Mutating a minibinder against a PaaI family thioesterase

The target is a PaaI family thioesterase from Burkholderiales.

Target sequence: MSAPAYAPLALASPFLDGRMALLTDGGSPRRFAIHVLASHCNAQGLAHGGFLATLSDVAAAYTLAPWLPDHARVLTTSLRIDYVAAVRAGDFLESVPDRLRLGRRSAVVTGAWLCGAAEVVLFSASFTQR

Starting binder sequence: LFRKGETKEEKRELVRRLIRAYRVYLRNAKEVYPEEKYEEIKEHVEKMEEIYRRFMNGDDEAYEEFKRAYQEPPKDLFPR

Computed backbone of the complex, before any changes:
Amino acid sequence: MSAPAYAPLALASPFLDGRMALLTDGGSPRRFAIHVLASHCNAQGLAHGGFLATLSDVAAAYTLAPWLPDHARVLTTSLRIDYVAAVRAGDFLESVPDRLRLGRRSAVVTGAWLCGAAEVVLFSASFTQR
Amino acid sequence: LFRKGETKEEKRELVRRLIRAYRVYLRNAKEVYPEEKYEEIKEHVEKMEEIYRRFMNGDDEAYEEFKRAYQEPPKDLFPR
């Protein structure tokens, strides 16, 4: 059986709405993907670290959604990003989840962004449930 | 994404957000793809817009049509 295709992810955040076109495969655990555009980059065509951090925070949070109660909200309490290779306009990034740990009101998500077969960004995010 | 037991208002909110996501993807697709592929994506988004309008105008069966079209887009339209 083939993997499901990516499809546009509905984003609720006003900060993100209209600013990025994130894709998801809807899996369990979910994968995410994005086309890196010039607007995500500095003048040299390198993706801003802040963009990649925002992307990682969003992906980590949406990874949690299937395991949260309906209407539950999470608040990021820490975010660590390791920038291990350059990301450029034109790159297609895909996330790969690594660990998901759920406590009573806390969670940790780790993963990576790949460009092709290469890991380019590693992320770890912690959350508390409101 | 799609749940069982959704209220009508929850369904309306979901499809509204998905349509916005399609619109953003289409806008960005112009920077990403050759014209032919861009037009294929545009055609699909226009189809999703039409189904969305029917649902929002009271055609309750359009919700299932929207869900199917989202889950089963034209072959190779979106990356795998």

All structures and effects on binding described here are computational predictions, not measurements.

The first candidate, E50R, is predicted to be harmless. This position in the binder's second helix makes no lasting contact with the target as either glutamate or arginine, which probably explains why reversing its charge matters so little. The starting design is kept.

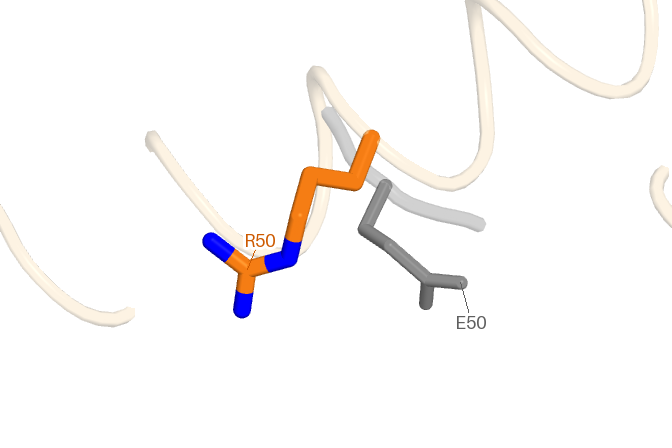
E50R, with the old side chain gray and the new one orange; target residues, blue in close-ups, are too distant to be drawn. Throughout, dashed lines are the polar contacts of just the one model drawn; the text follows the consensus of the predictions, so the two can differ.

L1Q is predicted to stabilize the complex greatly. Leucine at the binder's N-terminus only grazes target R30, whereas glutamine lies against target L9 and A10 and hydrogen bonds to the backbone of P8 and A10. An amide can pair with a loop's exposed backbone as a leucine side chain cannot, a likely source of the gain. This candidate becomes the best design so far.

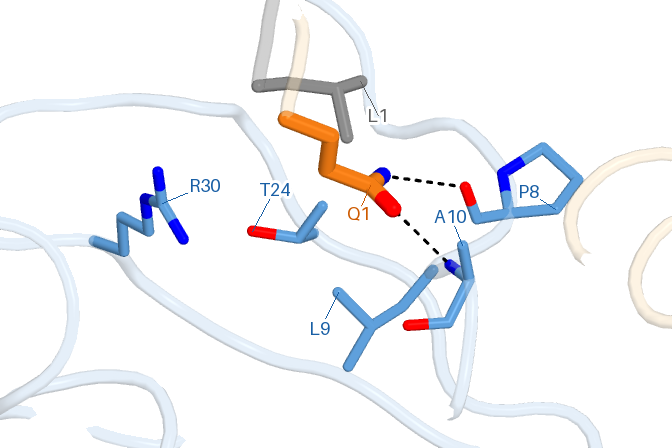
L1Q, with target P8, L9, A10, T24 and R30.

R20E, in the binder's first helix, is predicted to make little difference. Arginine forms a salt bridge with target D17, while glutamate finds no stable partner. That charge pair seems dispensable here, and the mutation is not carried forward.

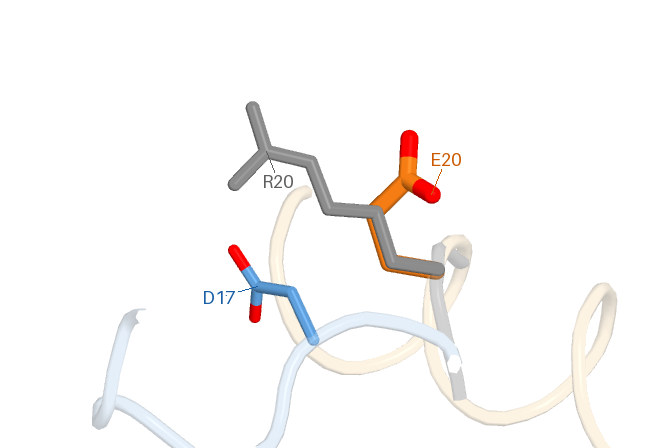
R20E, with target D17.

Together, R17F and N28F are predicted to be very harmful. In the first helix, binder F17 keeps the arginine's contact with target A12 but loses A10. Binder F28 spreads across target R19, M20, A21 and L37, where asparagine touched only L37. Binder Q1 also loses its hydrogen bond to target P8. The rings may disturb the seating of the helix, but neither can be blamed alone, and both are dropped.

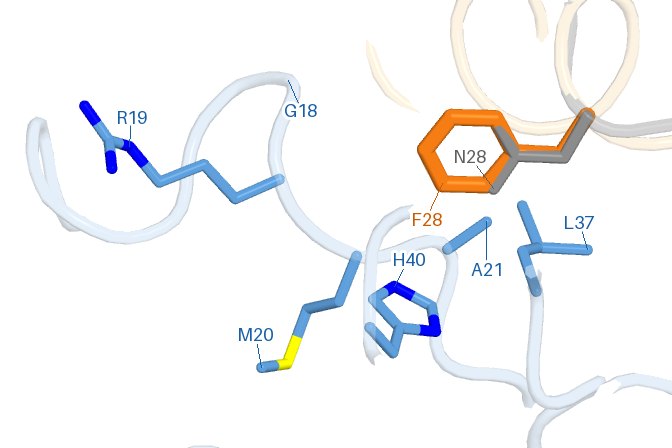
N28F, with target G18, R19, M20, A21, L37 and H40.

L18I is predicted to destabilize the complex. Leucine in the first helix rests on target A10, which isoleucine hardly reaches, and hydrogen bonds from binder Q1 to target P8 and binder E10 to target H71 disappear. Branching closer to the backbone probably spoils the fit against the small alanine, despite new contacts elsewhere. Leucine stays.

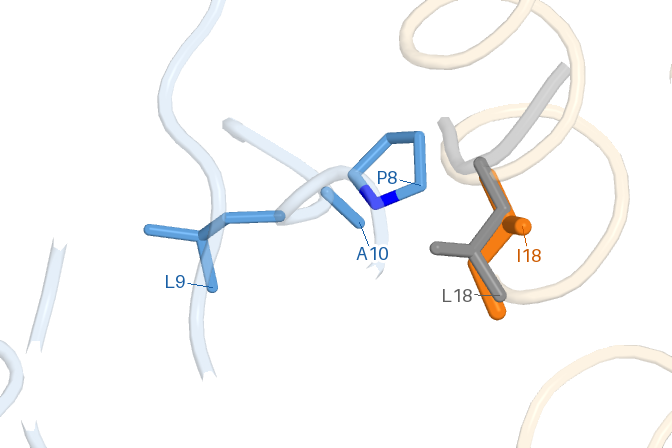
L18I, with target P8, L9 and A10.

For N28Y, the predicted effect is harmful. Tyrosine retains the asparagine's contact with target L37, adds target A21, I34, H35 and H40, and hydrogen bonds to H40 and the A21 backbone. However, binder R3 loses its salt bridge with target D70, and binder Y33 its hydrogen bond to target H35. Making room for the ring may cost more across the interface than it gains locally, and the candidate is set aside.

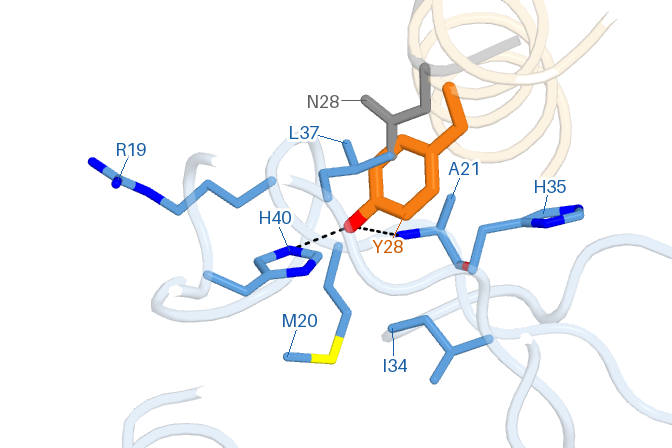
N28Y, with target residues including A21, I34, H35, L37 and H40.

The pairing of V24D and P79T is predicted to be helpful. In the first helix, valine's packing against target G18, M20 and A21 gives way to a hydrogen bond from aspartate to the G18 backbone. In the binder's tail, proline had a backbone hydrogen bond with target Y6 and touched L23 and F92; threonine instead bonds through its backbone to target H35. Neighboring binder F78 gains contact with target A7. Either new polar contact could contribute, so the credit cannot be divided. Both mutations join L1Q in the best design so far.

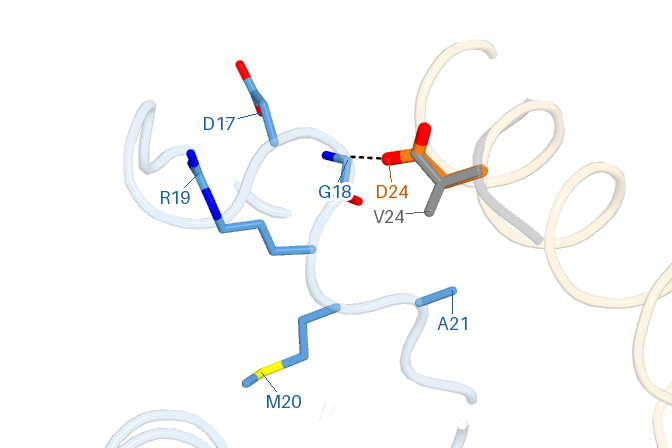
V24D, with target D17, G18, R19, M20 and A21.

D24Q with R80V is predicted to destabilize the complex severely. Glutamine touches target G18 and A21 but lacks the aspartate's hydrogen bond. Valine at the binder's C-terminus still meets target F92 but cannot replace the arginine's salt bridge with target E94, and binder T79 loses its bond to target H35. Losing polar contacts at both sites plausibly explains the result, though each mutation's share is unknown. Neither is kept.

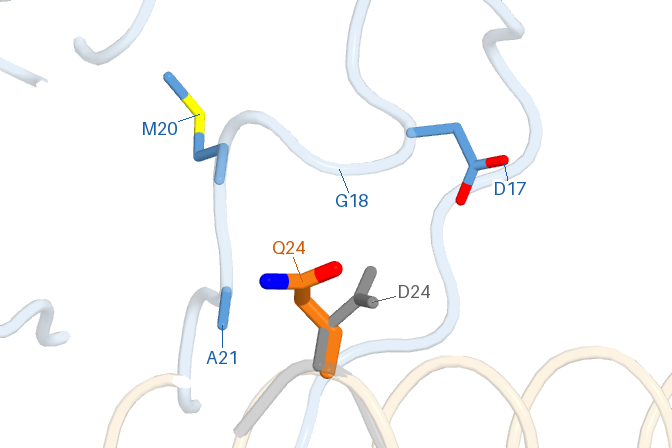
D24Q, with target D17, G18, M20 and A21.

The prediction for Y33H is neutral. In the loop after the first helix, tyrosine both leans on target H35 and hydrogen bonds to it, while the shorter histidine only brushes it. The binder's other contacts with H35 may be sufficient. The best design so far keeps tyrosine.

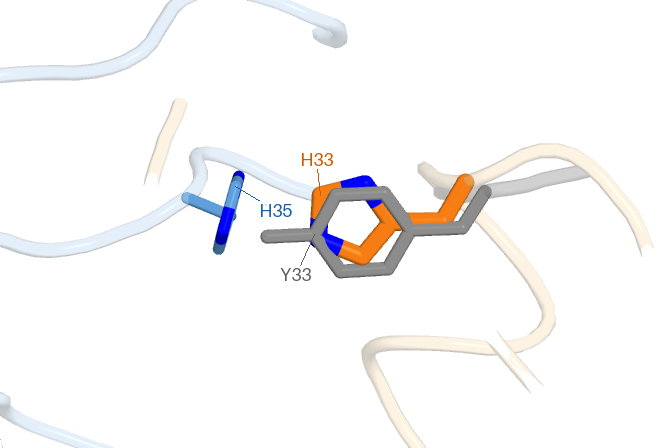
Y33H, with target H35.

Y25L is predicted to do great harm. Tyrosine extends from the first helix onto target A21, L23 and H35 and hydrogen bonds to the histidine. With leucine, the binder is modelled in a different placement, where this residue meets target W67 and L100. That shift suggests that the ring and its hydroxyl help anchor the binder at its original site. Tyrosine is retained.

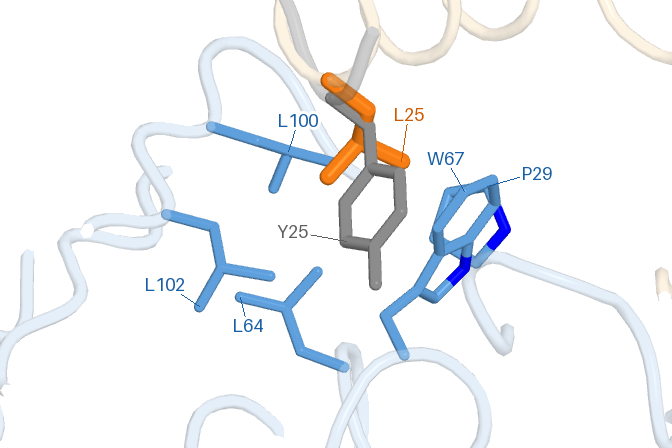
Y25L, with the old binder laid onto the new pose and target P29, L64, W67, L100 and L102 drawn.

Strong destabilization is predicted for Y22P. Both residues touch target P8, but proline lacks the backbone hydrogen needed within a helix and may distort the binder's first one. Consistent with that, binder Q1 and L18 stop packing against target A10, and binder A21 moves against target L9 and A10. The mutation is discarded.

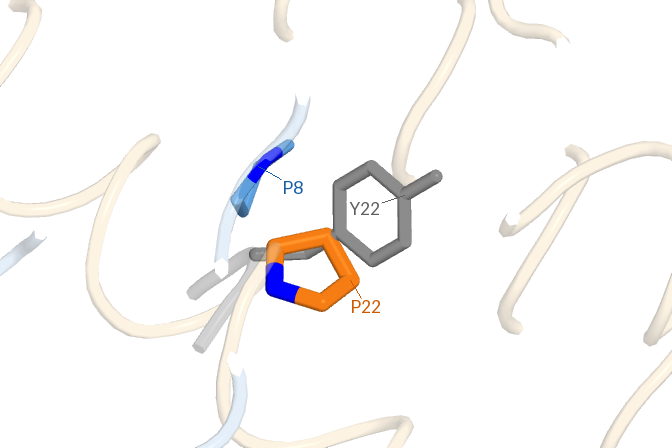
Y22P, with target P8.

F78P, in the binder's tail, is predicted to be highly harmful. Phenylalanine covers a largely nonpolar patch formed by target Y6, A7, P8 and L23, whereas proline reaches only target F92. Binder Y25 and T79 also lose their hydrogen bonds to target H35. The broad ring probably holds the tail in place and supports the surrounding contacts, and it remains in the design.

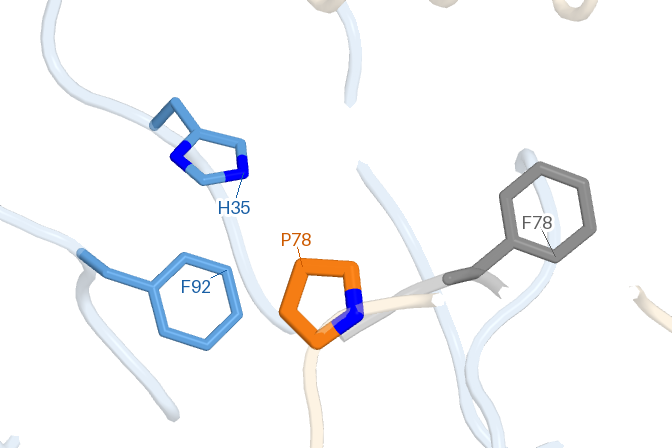
F78P, with the old binder laid onto the new pose and target H35 and F92 drawn.

Q1M is predicted to leave stability about the same. Methionine preserves the contact with target A10 but gives up glutamine's hydrogen bond to its backbone. This refines the earlier reading of L1Q: a long, flexible side chain that reaches A10 may matter more than the amide, at least in the present design. Glutamine stays.

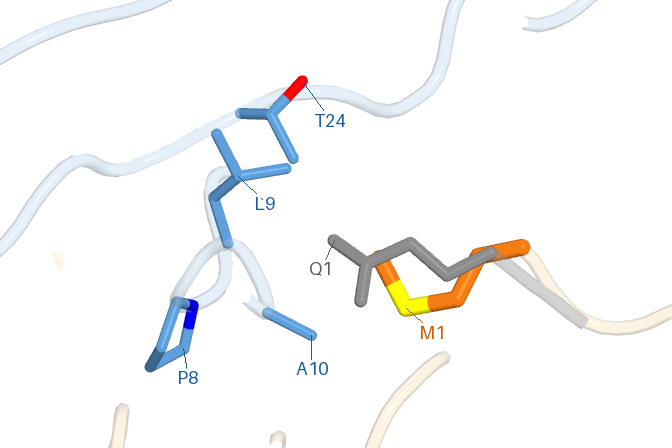
Q1M, with target P8, L9, A10 and T24.

Combining L14I and A21G in the first helix is predicted to destabilize the complex greatly. Binder L14 has only a glancing contact with target A10, and isoleucine has no steady one. Binder A21 sits against target P8, while glycine merely skims P8 and L9. The salt bridge from binder R3 to target D70 is lost too. Glycine removes a methyl group and tends to loosen helices, but its effect cannot be separated from that of the isoleucine. Both are rejected.

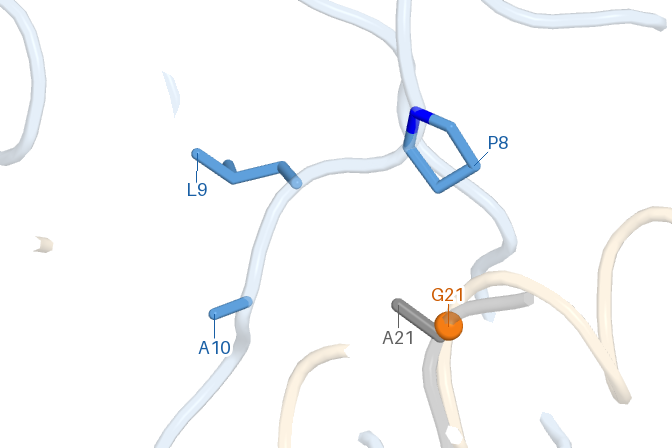
Binder A21G, with target P8, L9 and A10.

E31P is predicted to be harmful. Glutamate lightly touches target L37 and proline makes no lasting contact, a difference that hardly explains the result. Proline may instead disrupt the end of the first helix, next to binder residues that meet target H35. Glutamate is kept.

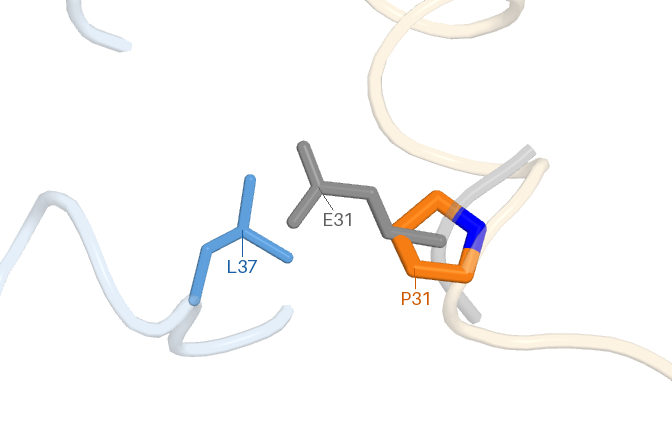
E31P, with target L37.

N28A is predicted to stabilize the complex. Alanine rests against target L37 just as asparagine does, so the contacts alone give no explanation. A small nonpolar side chain that favors helices may suit this spot beside a leucine, which also fits the poorer predictions for candidates with a ring here. The mutation is carried forward.

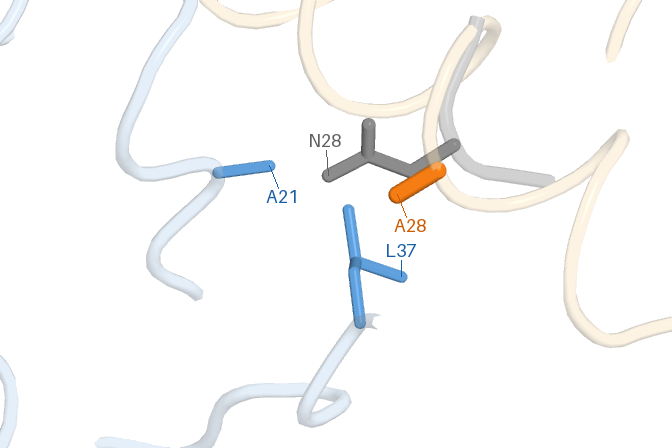
N28A, with target A21 and L37.

The best design overall carries L1Q, V24D, N28A and P79T. It is predicted to form a far more stable complex than the starting design, and its interface is modelled with confidence.

Final binder sequence: QFRKGETKEEKRELVRRLIRAYRDYLRAAKEVYPEEKYEEIKEHVEKMEEIYRRFMNGDDEAYEEFKRAYQEPPKDLFTR

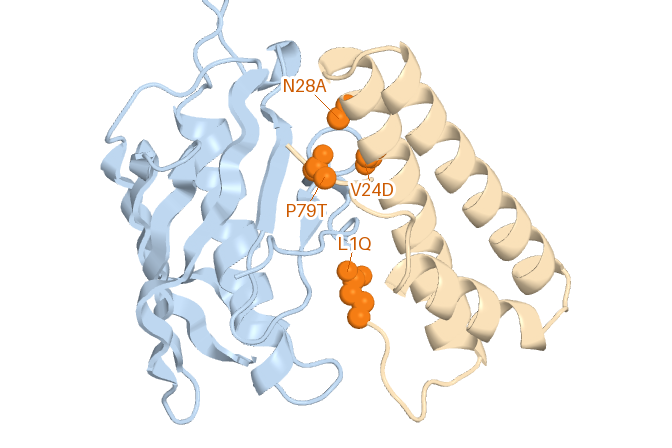
The whole final complex, with the target pale blue, the binder pale orange and side chains that differ from the start as orange spheres.

Against this target, the predictions favor a binder with two aromatic anchors: Y25 against target A21, L23 and H35, and F78 against target Y6, A7, P8 and L23. Near target A10, they favor leucine at binder position 18 and a long, flexible residue such as glutamine or methionine at position 1. Beside target L37, binder position 28 does best with a small alanine. Binder D24 and T79 are favored as a pair, with hydrogen bonds to target G18 and H35 respectively.

Binder positions 20, 33 and 50 tolerate the substitutions tried. The predictions argue against shrinking either anchor, placing a bulky ring at position 28, using isoleucine at 18 or putting proline in the first helix. They also favor keeping binder A21 and R80, although those are changed only alongside other mutations. Added contacts at one position are not enough for a predicted gain, so each needs weighing against what the rest of the interface loses.